# Reading an antibody interface on GspS, mutation by mutation

The starting design is an antibody Fv set against GspS, the pilot lipoprotein of a type II secretion system in Enterobacterales. Every structure here is computed, and every effect on binding is a prediction rather than a measurement.

Target: MGNKLNLLVRTTSLFLVVAMAGCQNPQLTERQKTMSLNEQYNQLASVVAATKYLKYKCSRSDLPADSVIMKTANRVAVQKGWHSLSTEELVKHSDDIYHRLTKDSTQEQIKCNDFNRQLRKFINEL

Starting design: VH: EVQLQQSGPELVQPGASVKISCKTSGYTFNIRRRHWVKQSHGKSLEWIGGIITRTDEASYKQSFKDKATLTVDKSSSTAYMELNSLTSEDSAVYYCATHLWDYWGQGTLVTVSA VL: DILLTQSPAILSVSPGERVSFSCRASQSVSMNLHWFQQRINGSPRLLIEYASNSMSGIPSRFSGSGSGTDFTLTINSVESEDIADYYCQQTFNPPLTFGSGTKLEIK

Here is the predicted structure of the unmutated complex.
Amino acid sequence: MGNKLNLLVRTTSLFLVVAMAGCQNPQLTERQKTMSLNEQYNQLASVVAATKYLKYKCSRSDLPADSVIMKTANRVAVQKGWHSLSTEELVKHSDDIYHRLTKDSTQEQIKCNDFNRQLRKFINEL
Amino acid sequence: EVQLQQSGPELVQPGASVKISCKTSGYTFNIRRRHWVKQSHGKSLEWIGGIITRTDEASYKQSFKDKATLTVDKSSSTAYMELNSLTSEDSAVYYCATHLWDYWGQGTLVTVSA
Amino acid sequence: DILLTQSPAILSVSPGERVSFSCRASQSVSMNLHWFQQRINGSPRLLIEYASNSMSGIPSRFSGSGSGTDFTLTINSVESEDIADYYCQQTFNPPLTFGSGTKLEIK
Repeated sequence: MGNKLNLLVRTTSLFLVVAMAGCQNPQLTERQKTMSLNEQYNQLASVVAATKYLKYKCSRSDLPADSVIMKTANRVAVQKGWHSLSTEELVKHSDDIYHRLTKDSTQEQIKCNDFNRQLRKFINEL
Repeated sequence: EVQLQQSGPELVQPGASVKISCKTSGYTFNIRRRHWVKQSHGKSLEWIGGIITRTDEASYKQSFKDKATLTVDKSSSTAYMELNSLTSEDSAVYYCATHLWDYWGQGTLVTVSA
Repeated sequence: DILLTQSPAILSVSPGERVSFSCRASQSVSMNLHWFQQRINGSPRLLIEYASNSMSGIPSRFSGSGSGTDFTLTINSVESEDIADYYCQQTFNPPLTFGSGTKLEIK
């Protein structure tokens, strides 16, 4: 149970770190440029869903409105060269992932601790 | 590495005002919010308020609403705190800190003496 | 305002001892409780965020635990460089508040 959530969180954090570095480095990797549209949606939607989990389940009342979270995710996507993403589809993917996170049997405090650690760079963009 | 550099110490008369600066530098810096904290000699830390750099929206602890004014200059990544109508109770070290509290300025000593 | 009560005010221990710092909130702060170290003449340094998440570069001898109203910072083997004041802070509800602090002394 925790391994799947931890893998998602690690994948999300790895994506965030790569996204931040790639956006500030004009020499983007070829892998980043060829990532499939589904992979782009899944990575960004995971970040959005985990950030909403912090806001609604981990009492992170300092986090902004959902629209600001989504706007930030779109900005990061553009910085990575991902120009084809639909905000409506990103919302749908993130809502699906969010529901799965709330149903995951891992203790809420463990999920909150993991997301607080892994999303620091994305939260700094909000 | 992110660094917060504060302006130097101030020795002022009662009733005066001071304006403390807090400049942020670093190669990957995105400051959403800057916090300000007061520490009187030998005492704990007291949150004064914070300001959102993108919107210039400031929030204050109620006891500081008439004492402190927070502003930002986005182009220079510098936050400011102005303290007005100073009294001896305002003598303290004042810190700025980043949104997530992981970076702090070096502190600015304000001494109010008659 | 959420009051954070730290106890004891002073901890005096020998090098190598295990010490625990207590922070109690006047109401639940969930896990939104953070620990800072402040050495003499220094700025506060964030050690632990969100009750138990150690910051990068913090020695492994530091750990945090708790949720709700009762929180603990632990140093499992105190070193002389740990002489400092230690503060808890809540970010659950504005105004943000800090505890009164615990001073760690080494015998």

Antibody residues are marked heavy or light and numbered sequentially along each chain. All other residues belong to the target.

The heavy chain sits against the target's C-terminal end, from R120 to L126. The light chain spans the loop from S59 to S61 and the helix from C112 to R120. Each mutant is made from, and compared with, the best design so far, called the working design.

## 1. Heavy T28L

Heavy T28, in CDR-H1, has no steady target contact. Is T28L affinity-enhancing, affinity-reducing or affinity-neutral?

Result: Predicted to be affinity-neutral. Leucine finds no steady contact either, and the working design stays.

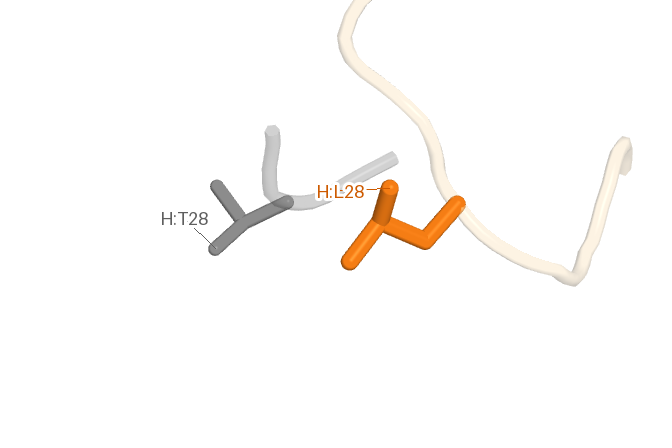
Heavy T28L, with the old side chain in gray and the new in orange; target residues, blue in other close-ups, are too distant to draw. These views use one predicted model apiece and draw its polar contacts as dashes; the description keeps to bonds found in a majority of the models.

## 2. Light E49I

Light E49, a framework residue, packs against R120 and forms a salt bridge with it. True or false: E49I would impair recognition?

Result: True, with a large predicted loss and no reliable placement on the target. Isoleucine cannot pair with arginine's positive charge, which is the likely problem.

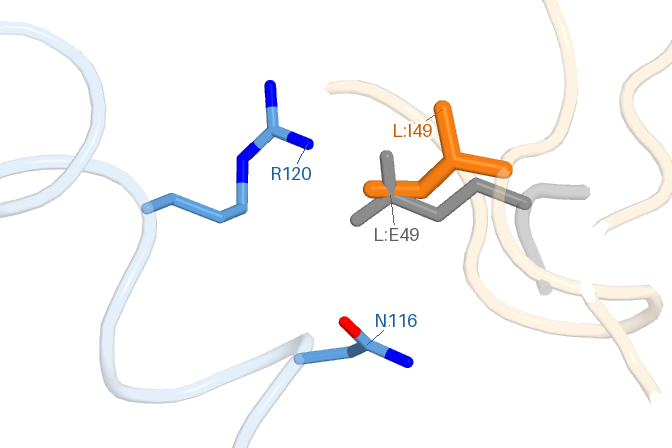
Light E49I beside target N116 and R120.

## 3. Heavy R32T + light M55P

Heavy R32 lies against L126 and hydrogen bonds to its backbone, while light M55 only grazes R120. What should this pair do to binding strength?

Result: Probably weaken it greatly, and the modelled pose is uncertain. Threonine may be too short, or proline may distort CDR-L2. The two effects cannot be separated here.

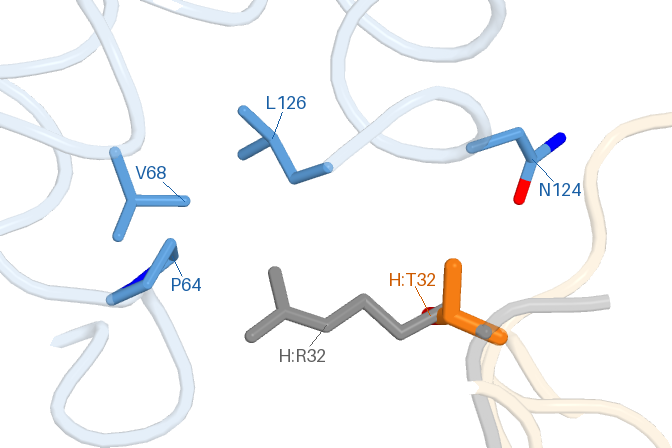
Heavy R32T with target P64, V68, N124 and L126.

## 4. Light S30G + light Y50R

Light S30 brushes C58 and S59. Light Y50 hydrogen bonds to R60 and rests against R60 and N116. Stronger binder, weaker binder or no change?

Result: A much weaker binder in the prediction, with no trustworthy pose. Arginine could repel R60, and glycine could loosen CDR-L1, but neither is tested alone.

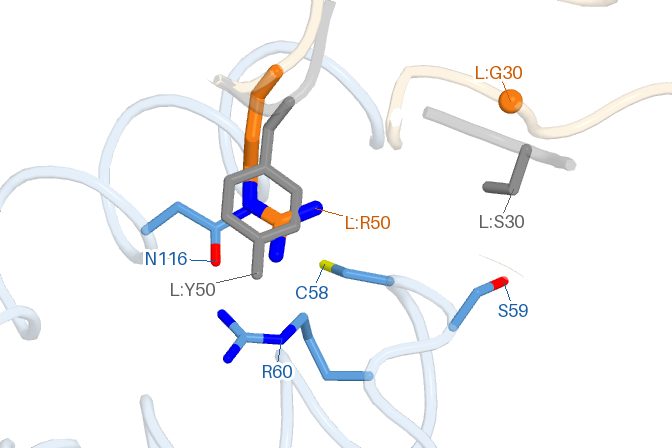
Light S30G + light Y50R with target C58, S59, R60 and N116.

## 5. Heavy I31L

Heavy I31 makes no consistent contact. Does the I31L mutant hold the target as well as before?

Result: Yes, about as well, by prediction. Leucine just reaches N124 and heavy R32 now packs there, but heavy L100 loses I123. These shifts may cancel, and the mutation is not kept.

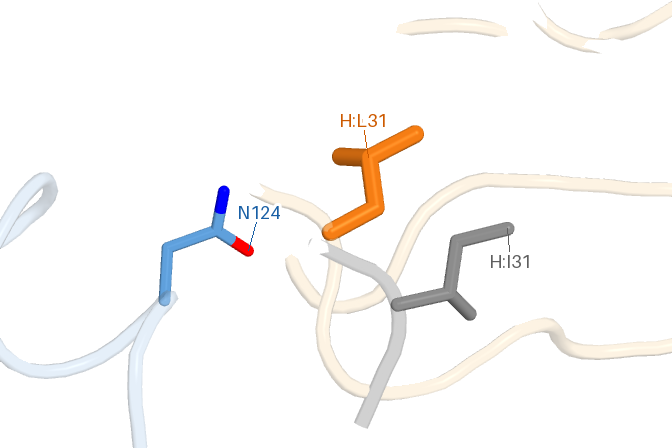
Heavy I31L beside target N124.

## 6. Heavy D56G + light S30F

Heavy D56, in CDR-H2, has no steady target contact, and light S30 skims C58 and S59. Does this pair enhance affinity, reduce it or leave it alone?

Result: Predicted to enhance it, so both mutations enter the working design. Light F30 packs against S59, which light F92 gives up, while heavy G56 still has no steady contact. The ring may cover the target loop better, though the gain can only be assigned to the pair.

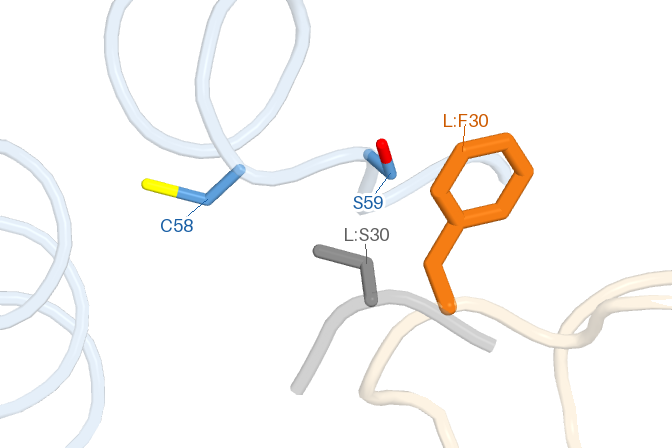
Light S30F with target C58 and S59.

## 7. Heavy L100Y

Heavy L100, in CDR-H3, now nestles against R120, I123 and N124. Would L100Y impair recognition?

Result: Yes, predicted recognition falls sharply. Tyrosine keeps I123 but trades R120 and N124 for D62. Heavy R32 gains P64, light Y50 gains D62 and light M55 gains R120, yet light N53 loses its hydrogen bonds to N113 and R117. The bulkier ring seems to shift the antibody's seat on the helix.

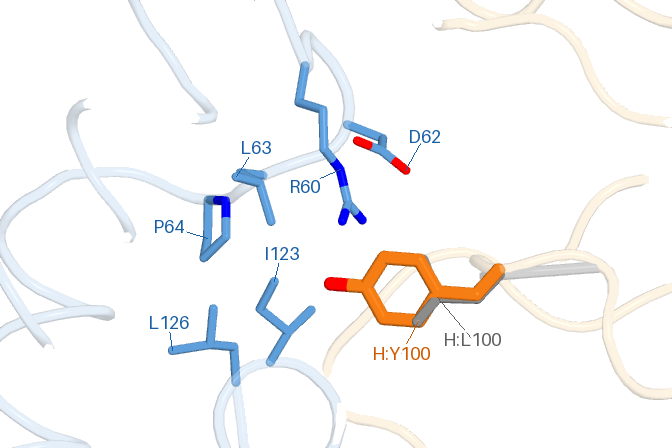
Heavy L100Y with target R60, D62, P64 and I123, the old binder overlaid on the new pose.

## 8. Heavy R32Y

Heavy R32 touches L126, hydrogen bonds to its backbone and shares a backbone-to-backbone bond with N124. What, if anything, should R32Y do to binding?

Result: It is predicted to strengthen it greatly, and joins the working design. Tyrosine gives up the bond to L126, keeps the one to N124 and packs against both P64 and L126. Heavy H99 also gains packing and a hydrogen bond with D62. A broad ring probably suits the nonpolar proline and leucine better than a flexible, charged chain does.

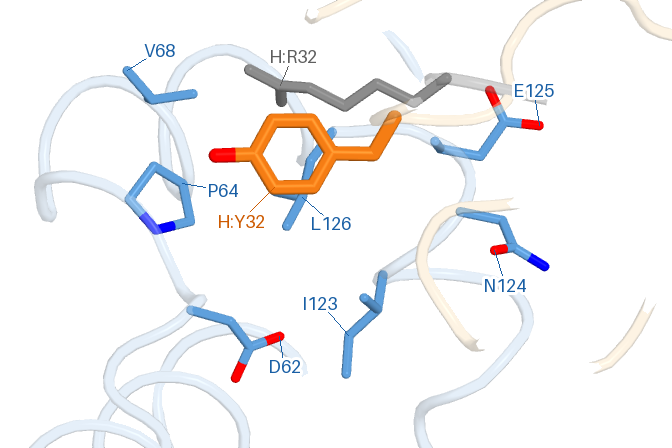
Heavy R32Y with target D62, P64, N124 and L126.

## 9. Light F30L

Light F30 rests on S59. Which bin does F30L belong in: stronger, weaker or unchanged?

Result: Weaker, as predicted, so phenylalanine stays. Leucine still meets S59, but light F92 no longer packs against S61. The larger, flatter side chain may help seat both light-chain loops.

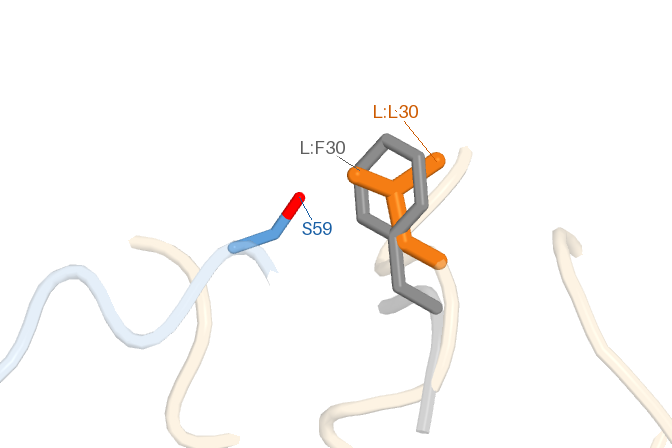
Light F30L beside target S59.

## 10. Heavy I31L in a new background

In the current working design, heavy I31 lightly touches N124. Does the I31L mutant hold on as well as this design?

Result: Yes, and the prediction says better, so it is carried forward. Leucine packs against N124 and adds a backbone-to-backbone hydrogen bond with it. The same mutation was neutral in mutant 5. Intervening changes, perhaps the neighbouring heavy Y32, may have positioned the loop to use it.

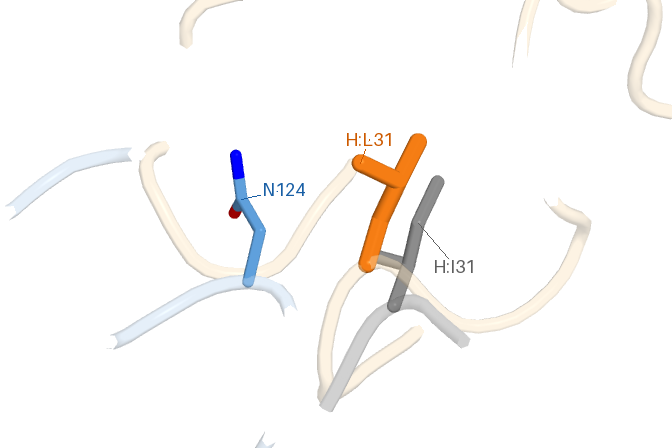
Heavy I31L with target N124.

## 11. Heavy R54Q + light N32W

Heavy R54 forms a salt bridge and a backbone hydrogen bond with E125, and lies against R75 despite their like charges. Light N32 hydrogen bonds to the S59 backbone. How would you classify this pair's effect on affinity?

Result: Strongly affinity-reducing in the prediction, which offers no dependable pose. Glutamine removes a charge pairing, and tryptophan may crowd the target loop. Either or both could be responsible.

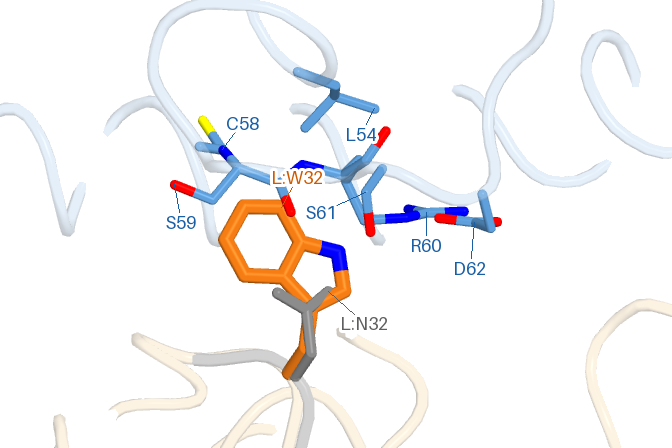
Light N32W with target residues C58 to D62, the mutant overlaid on the earlier pose.

## 12. Heavy D102S

Heavy D102 forms a salt bridge with R120. True or false: D102S would impair recognition?

Result: False, as predicted recognition stays steady. Serine hydrogen bonds to R120, which may suffice while light E49 still supplies a negative charge. The working design keeps aspartate.

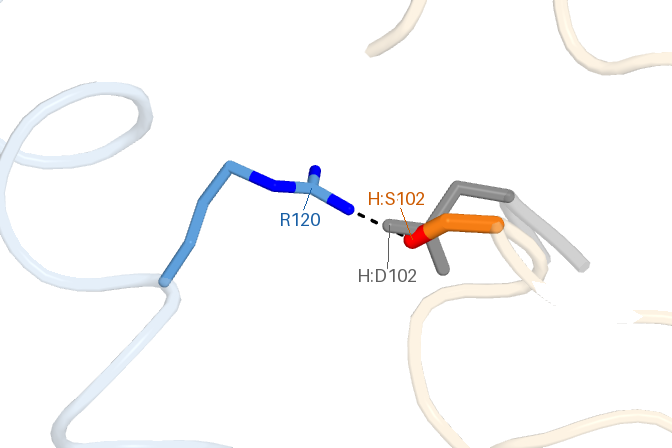
Heavy D102S beside target R120.

## 13. Heavy Y27Q

Heavy Y27 has no lasting contact with the target. What would you expect Y27Q to do to binding?

Result: Probably nothing, and it is not adopted. Glutamine makes no steady contact either. Heavy R33 gains a bond to the D62 backbone and light F92 regains S59, without a predicted benefit.

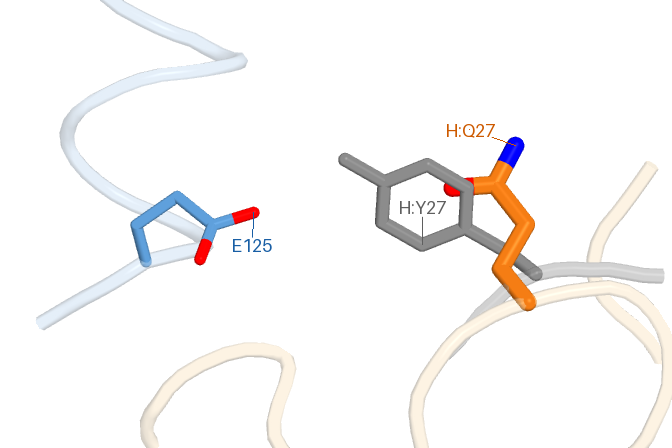
Heavy Y27Q with target E125.

## 14. Heavy T28W

Heavy T28 now grazes E125. Does T28W make a stronger binder, a weaker one or neither?

Result: No change is predicted, so threonine stays. Tryptophan packs against Q24 and E125, but covering polar residues at the rim may be worth little.

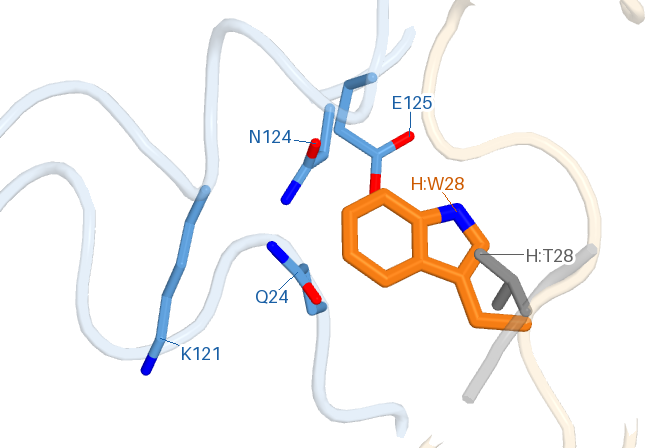
Heavy T28W with target Q24, K121, N124 and E125.

## 15. Heavy Y32V

Heavy Y32 packs against P64 and L126 and shares a backbone bond with N124. Does the Y32V mutant hold on as well?

Result: No, its predicted hold is far weaker. Valine packs only against N124, and hydrogen bonds disappear from heavy L31 to N124, heavy R54 to E125 and heavy H99 to D62. Being nonpolar is apparently not enough: this position seems to need reach, which also supports the surrounding contacts.

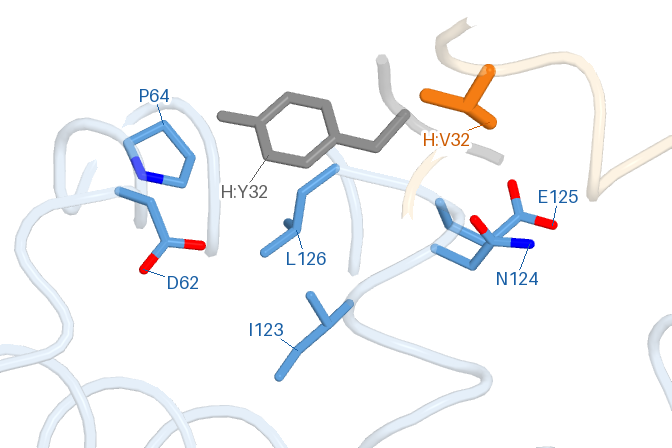
Heavy Y32V with target D62, P64, N124, E125 and L126.

## 16. Light F92D

Light F92, in CDR-L3, packs against S61 and hydrogen bonds to it through its own backbone. Is F92D enhancing, reducing or neutral for affinity?

Result: Predicted to be neutral, and not kept. Aspartate preserves the backbone bond and adds a hydrogen bond to S59. Heavy Y32 gains a bond to the D62 backbone, and light N53 shifts its packing from N113 to R117. Polar contacts may make up for the missing ring.

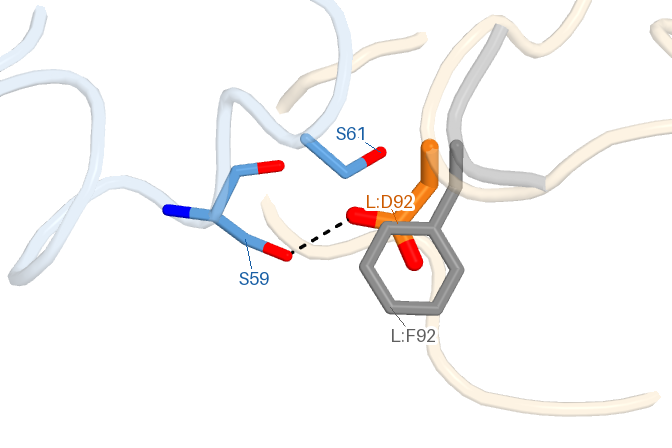
Light F92D with target S59 and S61.

## The best design

The best design is mutant 10, carrying heavy I31L + heavy R32Y + heavy D56G + light S30F. It is predicted to bind far better than the start, with a confidently modelled interface.

Final design: VH: EVQLQQSGPELVQPGASVKISCKTSGYTFNLYRRHWVKQSHGKSLEWIGGIITRTGEASYKQSFKDKATLTVDKSSSTAYMELNSLTSEDSAVYYCATHLWDYWGQGTLVTVSA VL: DILLTQSPAILSVSPGERVSFSCRASQSVFMNLHWFQQRINGSPRLLIEYASNSMSGIPSRFSGSGSGTDFTLTINSVESEDIADYYCQQTFNPPLTFGSGTKLEIK

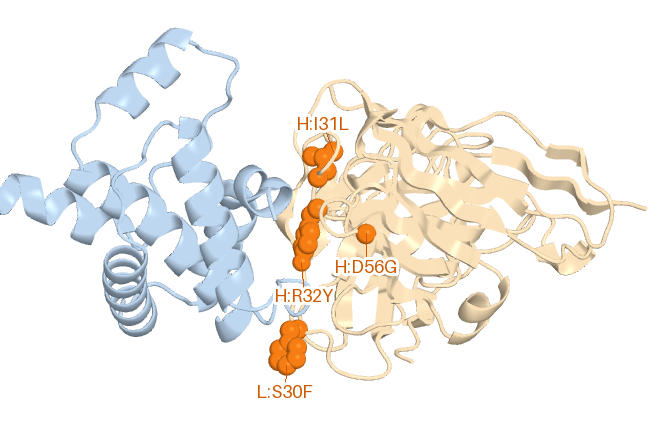
The final complex, with the target pale blue, the antibody pale orange and the mutated side chains as orange spheres.

## What GspS wants from a binder

The predictions favor an aromatic ring at heavy 32 spanning P64 and L126, with leucine beside it at heavy 31 against N124. They prefer leucine to tyrosine at heavy 100, against R120 and I123, and phenylalanine to leucine at light 30, over S59.

R120 appears to want the acid at light 49, while heavy 102 can be aspartate or serine. Heavy R54 at E125, light N32 at S59 and light Y50 at R60 are sensible to keep, although each was changed only as part of a pair. The modelled hydrogen bonds from heavy H99 to D62 and from light N53 to N113 and R117 also look worth preserving.

Heavy 27, heavy 28 and light 92 tolerate the substitutions tried, with no predicted gain. The clearest things to avoid are a short side chain at heavy 32, extra bulk at heavy 100 and a nonpolar replacement for light E49.